The binder covered the exposed face of a β-sheet on the ribonuclease P protein component from Acidaminococcus, together with one edge strand and parts of the neighbouring helices. This surface combined aromatic and aliphatic side chains with a rim rich in lysine and arginine. All structures and outcomes described here were computed, and none was confirmed by experiment.

Target sequence: MPRKNTYTQAHRVKAHEDFQKIHDKGQSVVDGYGVFYFLPSPHDHSQLGTAVGKKLGNAVLRNKIKRRMRETFRQHQYRLKKPVSIVWVARRRLAHAPFAMYETVFLRLAKKAGLL

Starting binder sequence: MSEEERRKELLKEFKRLMKRLKELMKDFDVSSGVYEMLRYSKKVFNEPGAPEEGLLMIFNFVKAFAEAVEDQ

The predicted pose of the binder on its target:
Amino acid sequence: MPRKNTYTQAHRVKAHEDFQKIHDKGQSVVDGYGVFYFLPSPHDHSQLGTAVGKKLGNAVLRNKIKRRMRETFRQHQYRLKKPVSIVWVARRRLAHAPFAMYETVFLRLAKKAGLL
Amino acid sequence: MSEEERRKELLKEFKRLMKRLKELMKDFDVSSGVYEMLRYSKKVFNEPGAPEEGLLMIFNFVKAFAEAVEDQ
Repeated sequence: MPRKNTYTQAHRVKAHEDFQKIHDKGQSVVDGYGVFYFLPSPHDHSQLGTAVGKKLGNAVLRNKIKRRMRETFRQHQYRLKKPVSIVWVARRRLAHAPFAMYETVFLRLAKKAGLL
Repeated sequence: MSEEERRKELLKEFKRLMKRLKELMKDFDVSSGVYEMLRYSKKVFNEPGAPEEGLLMIFNFVKAFAEAVEDQ
């Protein structure tokens, strides 16, 4: 039996489907080392935002992680096929990883997100 | 349902997600770049064209931080 068309029901179904599509398309991708959330850049260039959990370590370690994330982005952003804004959230494994792993993680997450 | 009622519902969800995001972000060192992107997402929400896109951007911020917290 068709239900009476009400704005509320139709909009809830559409909104739910929109959320599912964005989730399925990888607006956010994750692995054991980090999370990328990405959105279109409002500029003609890519941007990086970093987030490092306070539980990952003291200020010295967190600053080192942020510096390594920024350097990795600086070195590899030319590989991105379009300007994007990326939020890179560090997970615990990244805190203990060698610097070489930052490149691996960045490229793997970017590829998983369809940014390369 | 009127356009006004729809926008009120979207605004309610936006406020809920923003509150959740602020709570999650307290446990992180968050760079100025993240706040710039969040400001942009809020601008998209406030544009008359498609506030749903701005709302989904905020939802994905919440998701990204929540996933990071679950492993810490």

The starting design was a 72-residue minibinder with three helices and a short strand, which paired with the target's edge strand from Thr50 to Lys54. Each candidate was made from and compared with the parent, the highest-ranking design at that point. Substitutions always refer to the binder.

Q72M replaced the C-terminal glutamine, which lay against target Leu56. It was predicted to be harmless and was not kept. The methionine rested on target Lys55 instead, apparently trading one peripheral contact for another of similar value.

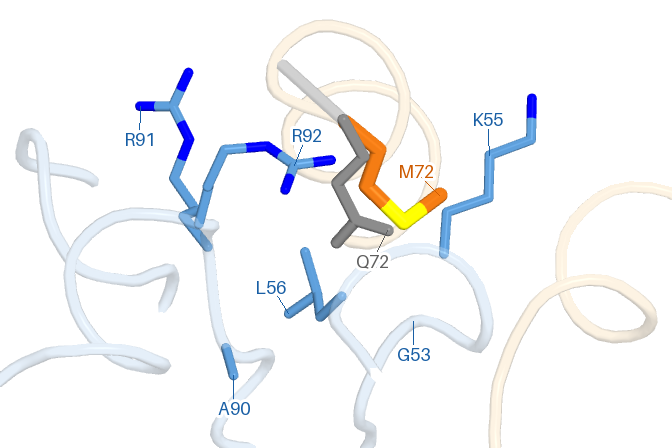
Q72M near target Lys55, Leu56 and Arg92, with the old side chain in gray, the new one in orange and target residues in blue. Only one of the repeated predictions is pictured each time, with dashes for its possible hydrogen bonds; only those that persist from model to model count as bonds in the text.

D29H+N60S+A64V+F65L altered the strand and the third helix. Binder Asp29 had formed a backbone hydrogen bond with target Val52 and a salt bridge with target Arg62. Along the helix, Asn60 had contacted target Gln27 and Tyr37, Ala64 had grazed target Val35 and Tyr37, and Phe65 had covered target Ala51. This candidate ranked higher and became the parent. His29 kept the backbone bond without the salt bridge, Ser60 and Leu65 made only light contacts, and Val64 settled against target Tyr37. The binder also moved, bringing its Val30 onto target Ala51 and its Met37 onto target Tyr37 and Val87. Closer nonpolar packing on the sheet was a plausible cause, although this comparison could not divide the credit among the substitutions.

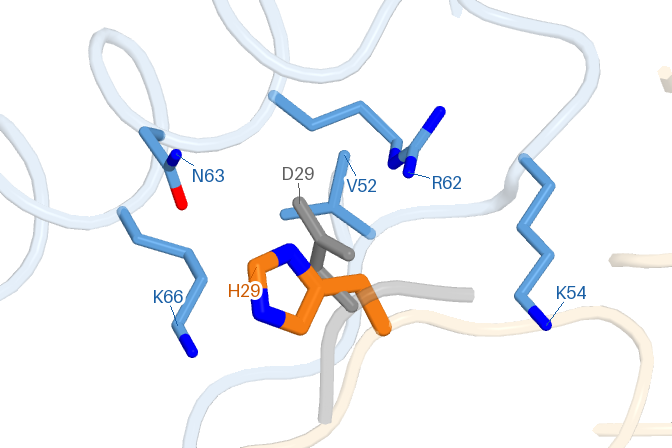
D29H with target Val52, Arg62 and Lys66.

V64A restored the original alanine where valine had been lying against target Tyr37. The candidate was expected to be a weaker binder and was discarded. Alanine only skimmed target Val35, Tyr37 and Val89, and the binder shifted so that its Met37 left target Tyr37 and Leu39. The branched side chain therefore seemed to fill a space above the sheet and help seat the neighbouring helix.

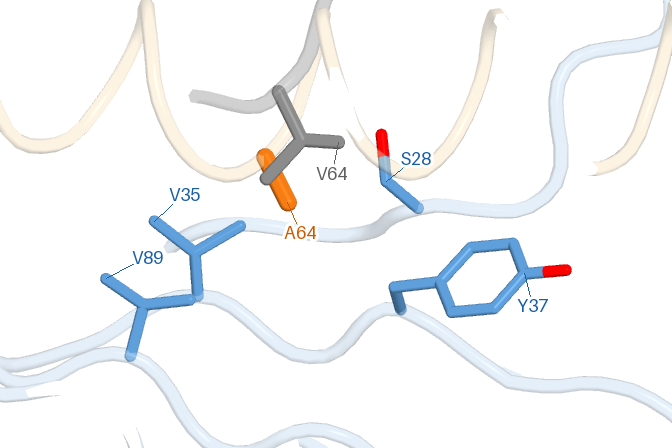
V64A with target Val35, Tyr37 and Val89.

E9D+F28M+V34F+K63V was spread across the binder. Glu9 had brushed target Arg12, Phe28 had lain along target Ala51 to Gly53, Val34 had sat on target Gly49 and Val87, and Lys63 had formed a salt bridge with target Asp24. The combination ranked much lower and was dropped. Met28 kept the same partners, Phe34 exchanged target Gly49 for Ala51, Val63 met target Phe19, and Asp9 made no lasting contact. In the altered pose, binder Met37 again lost target Tyr37 and Leu39. A phenyl ring may have been too bulky for the close approach at position 34, but its effect was not isolated.

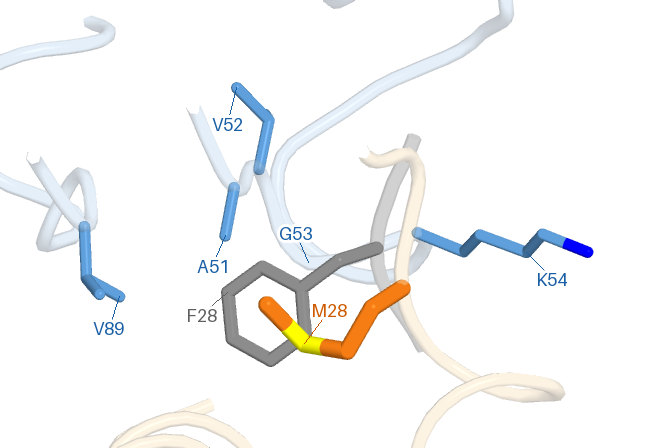
F28M with target Ala51, Val52 and Gly53.

In E9N+L10M+E52N+F61H, the outgoing Glu9 and Glu52 had been in slight contact with target Arg12 and Phe19, respectively. Leu10 had rested on target Tyr7, and Phe61 on target Tyr37 and Val87. These substitutions were predicted to be very harmful and were rejected. The complex could not be modelled reliably, so no new contacts could be assigned. Placing a polar histidine in the hydrophobic centre was one possible explanation.

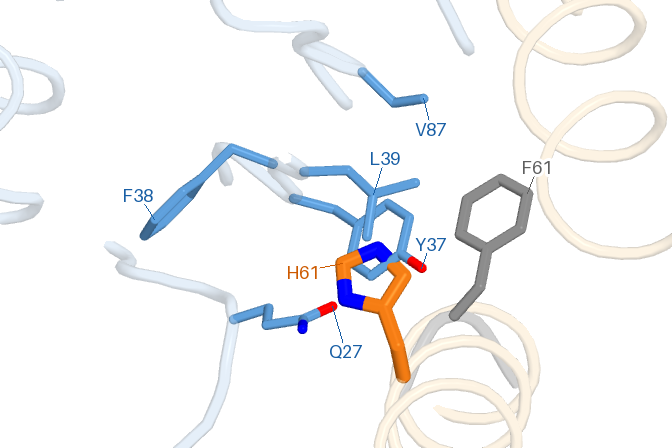
F61H, overlaid on the parent's pose, with target Tyr37, Leu39 and Val87.

S41V changed a serine in the second helix that just reached target Leu39. It was predicted to be helpful and was carried forward into the new parent. Valine lightly touched both Tyr37 and Leu39 of the target, while binder Leu56 moved from target Phe19 to Ile22. A nonpolar side chain probably suited this hydrophobic patch better than a hydroxyl, though such faint contacts did not fully explain the gain.

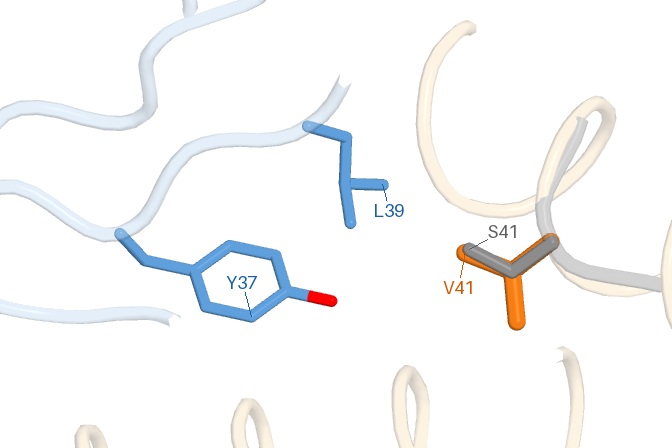
S41V with target Tyr37 and Leu39.

Q72M was then made in this parent, where the glutamine lay against target Lys55. The ranking was essentially unchanged, and glutamine stayed. Methionine reached target Gly53 as well as Lys55, but extra contact at a probably mobile chain end appeared to count for little.

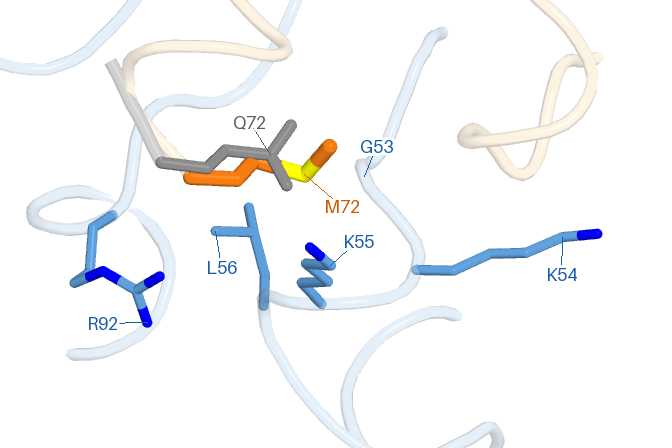
Q72M with target Gly53, Lys55 and Leu56.

E53S removed a charge from the third helix, at a position with no persistent contact with the target. The candidate ranked level with the parent and was not adopted. Serine likewise stayed clear of the target. Elsewhere, binder Leu56 regained target Phe19 and binder Ser60 slipped off target Tyr37, with no evident net effect.

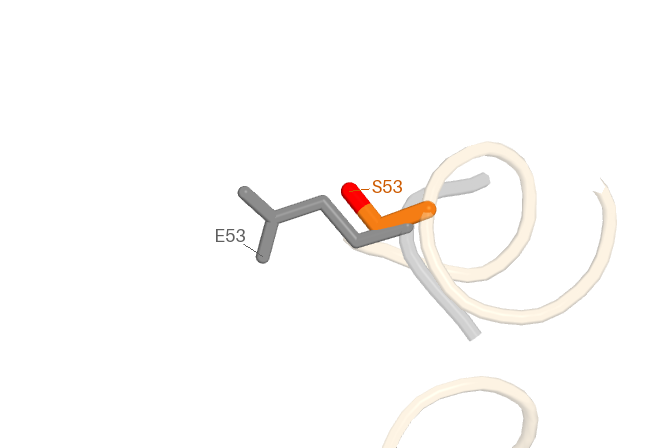
E53S, with no target residue close enough to be drawn.

H29D returned aspartate to the strand, where histidine had hydrogen-bonded to target Val52 through its backbone. The reversion was predicted to be harmless, and the parent was retained. Aspartate preserved that bond and recovered the salt bridge with target Arg62. Exposed ion pairs often barely repay the cost of displacing water, which could explain the tie. The result also suggested that D29H had contributed little to the earlier gain.

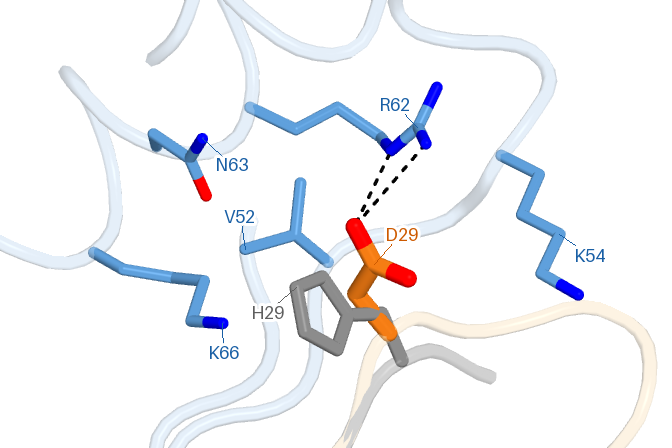
H29D with target Val52, Arg62 and Lys66.

V30M+F59D+F61W+D71E replaced residues that were all engaged with the target: Val30 with Ala51, Phe59 with Phe19 and Ile22, Phe61 with Tyr37 and Val87, and Asp71 with Arg91 through a salt bridge. The candidate was expected to be a weaker binder and was set aside. Met30, Trp61 and Glu71 retained their predecessors' partners, whereas Asp59 left the hydrophobic patch and only grazed target His23. That lost aromatic packing was the most visible explanation, although the larger residues at positions 30 and 61 may also have fitted less well.

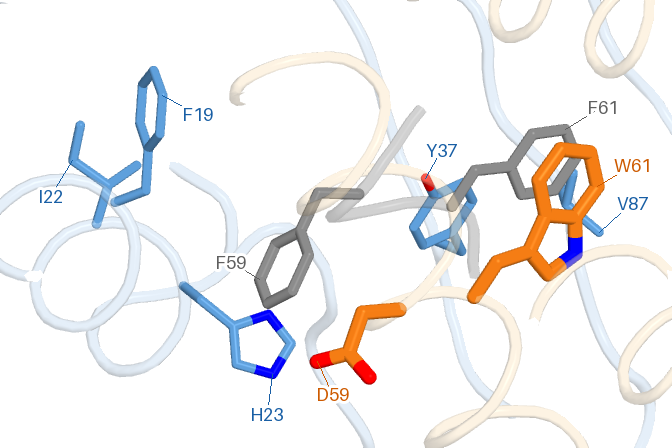
F61W and F59D with target Phe19, Ile22, His23, Tyr37 and Val87.

R6P substituted an arginine early in the first helix that had brushed target Lys14 and Asp18. It ranked about the same as the parent and was not kept. Proline lay against target Tyr7. Although proline usually disrupts helices, it may have been tolerated so near the start of this one.

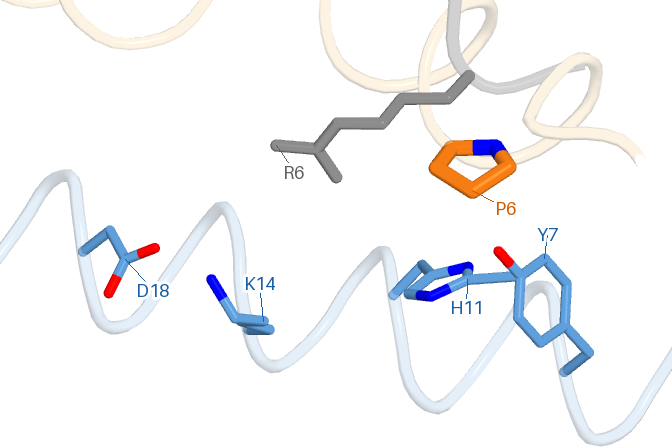
R6P with target Tyr7, Lys14 and Asp18.

D27T changed the residue just before the binder's strand, whose backbone was hydrogen-bonded to that of target Lys54. The substitution was predicted to be harmless, and the parent stood. Threonine made the same bond, consistent with an interaction that depended on the main chain.

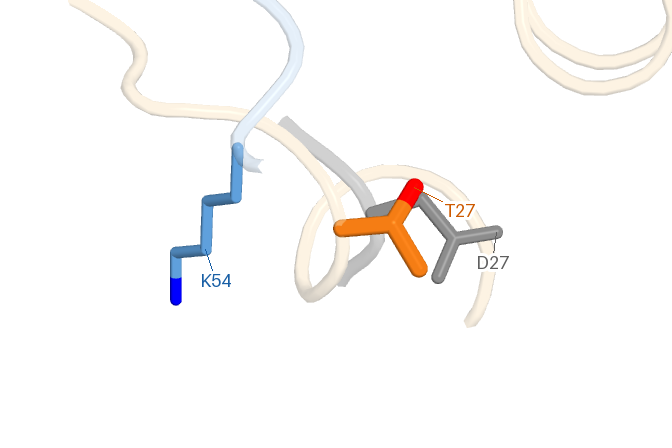
D27T with target Lys54.

M37I+V64A+D71A+Q72M involved the second and third helices and the chain end. Binder Met37 had spanned target Tyr37, Leu39, Ser85 and Val87, and Val64 had covered target Val35 and Tyr37. Binder Asp71 had paired with target Arg91, and Gln72 had touched target Lys55. This candidate ranked far lower and was discarded. Ile37 reached only target Gln47 and Ser85, Ala64 kept only target Tyr37, Ala71 lost the salt bridge, and Met72 moved to target Val89. The binder was displaced, and its Met57 lost a backbone hydrogen bond to target Tyr37. V64A had already been unfavorable alone, and the shorter reach of isoleucine and the missing charge probably added to the loss.

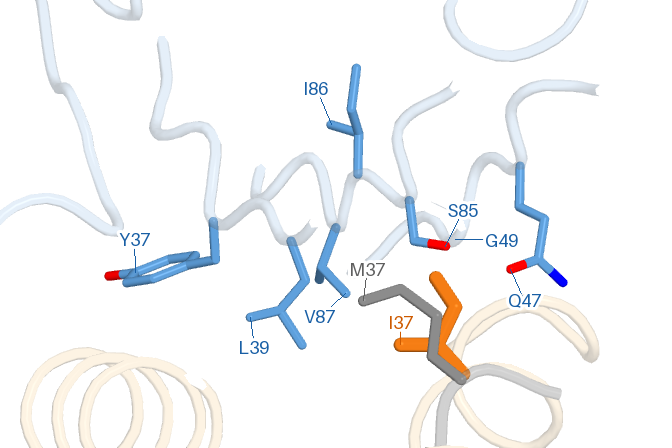
M37I with target Tyr37, Leu39, Gln47, Ser85 and Val87.

R6M replaced the arginine that skimmed target Lys14 and Asp18. The candidate was expected to bind about as well as the parent and was not taken forward. Methionine made no consistent contact, which, together with the proline result, suggested that this position contributed little.

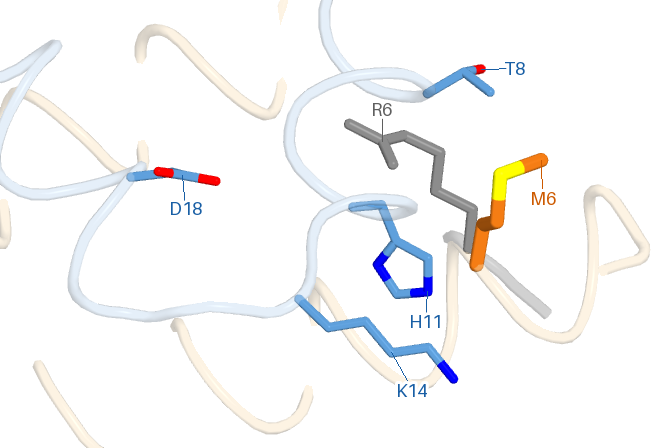
R6M with target His11, Lys14 and Asp18.

E13D shortened a glutamate in the first helix that had marginal contact with target Phe19. The effect was predicted to be neutral, so glutamate remained. Aspartate no longer reached the target, but there had apparently been little to lose.

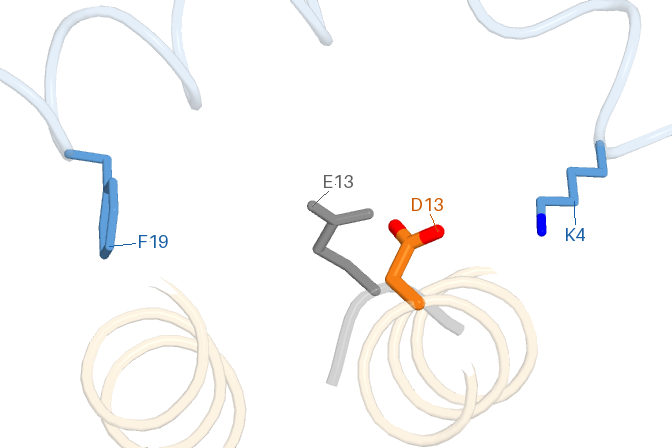
E13D with target Lys4 and Phe19.

E13I+S31Q+F59K+K63T combined changes in the helices with one just after the strand. Ser31 had bonded to the backbone of target Thr50 through both its main chain and its hydroxyl, and Phe59 had rested on target Phe19 and Ile22. Glu13 and Lys63 had grazed target Phe19 and His23, respectively. The candidate was expected to be a much weaker binder and was rejected. Gln31 formed hydrogen bonds with target Thr50 and Arg70 but lost the backbone pairing, while Ile13, Lys59 and Thr63 made no stable contacts. A frayed strand pairing and the loss of aromatic packing were likely contributors, though they could not be separated.

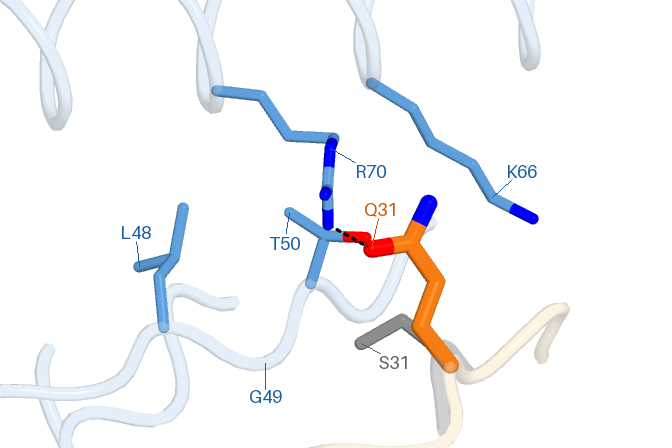
S31Q with target Thr50, Lys66 and Arg70.

The best design overall carried D29H+S41V+N60S+A64V+F65L. It ranked far higher than the starting design, and its interface was predicted with confidence.

Final binder sequence: MSEEERRKELLKEFKRLMKRLKELMKDFHVSSGVYEMLRYVKKVFNEPGAPEEGLLMIFSFVKVLAEAVEDQ

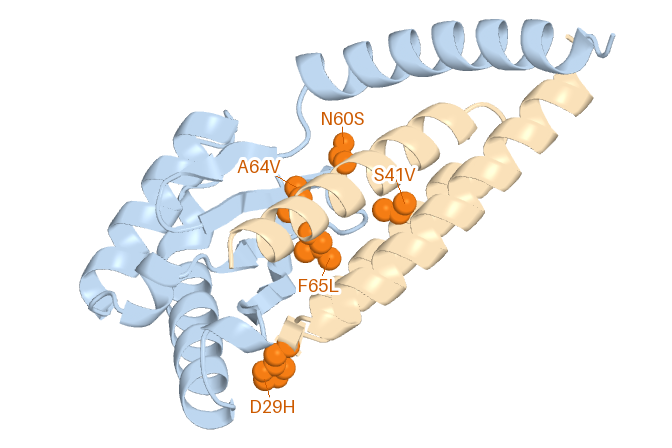
The final complex, with the target in pale blue, the binder in pale orange and the side chains that differ from the start as orange spheres.

Taken together, the predictions favored a binder that paired its backbone, from positions 26 to 31, with target Thr50, Val52 and Lys54, and that covered the sheet around target Tyr37, Leu39 and Val87 with nonpolar side chains. The clearest evidence, from single substitutions, supported valine over alanine at binder position 64 and valine over serine at position 41. Evidence from combined substitutions was less direct. It favored a small serine at 31, a compact valine at 34, a long methionine at 37, phenylalanine at 61 over the sheet, and phenylalanine at 59 against target Phe19 and Ile22. An acidic residue at 71 paired with target Arg91, although its value was not tested alone.

The substitutions tried at binder positions 6, 13, 27, 29, 53 and 72 made little difference individually, even when one restored a salt bridge. The features to avoid, each seen in candidates predicted to bind more weakly, were charge at 59, histidine at 61, added bulk at 31 or 34, and shorter side chains at 37 or 64.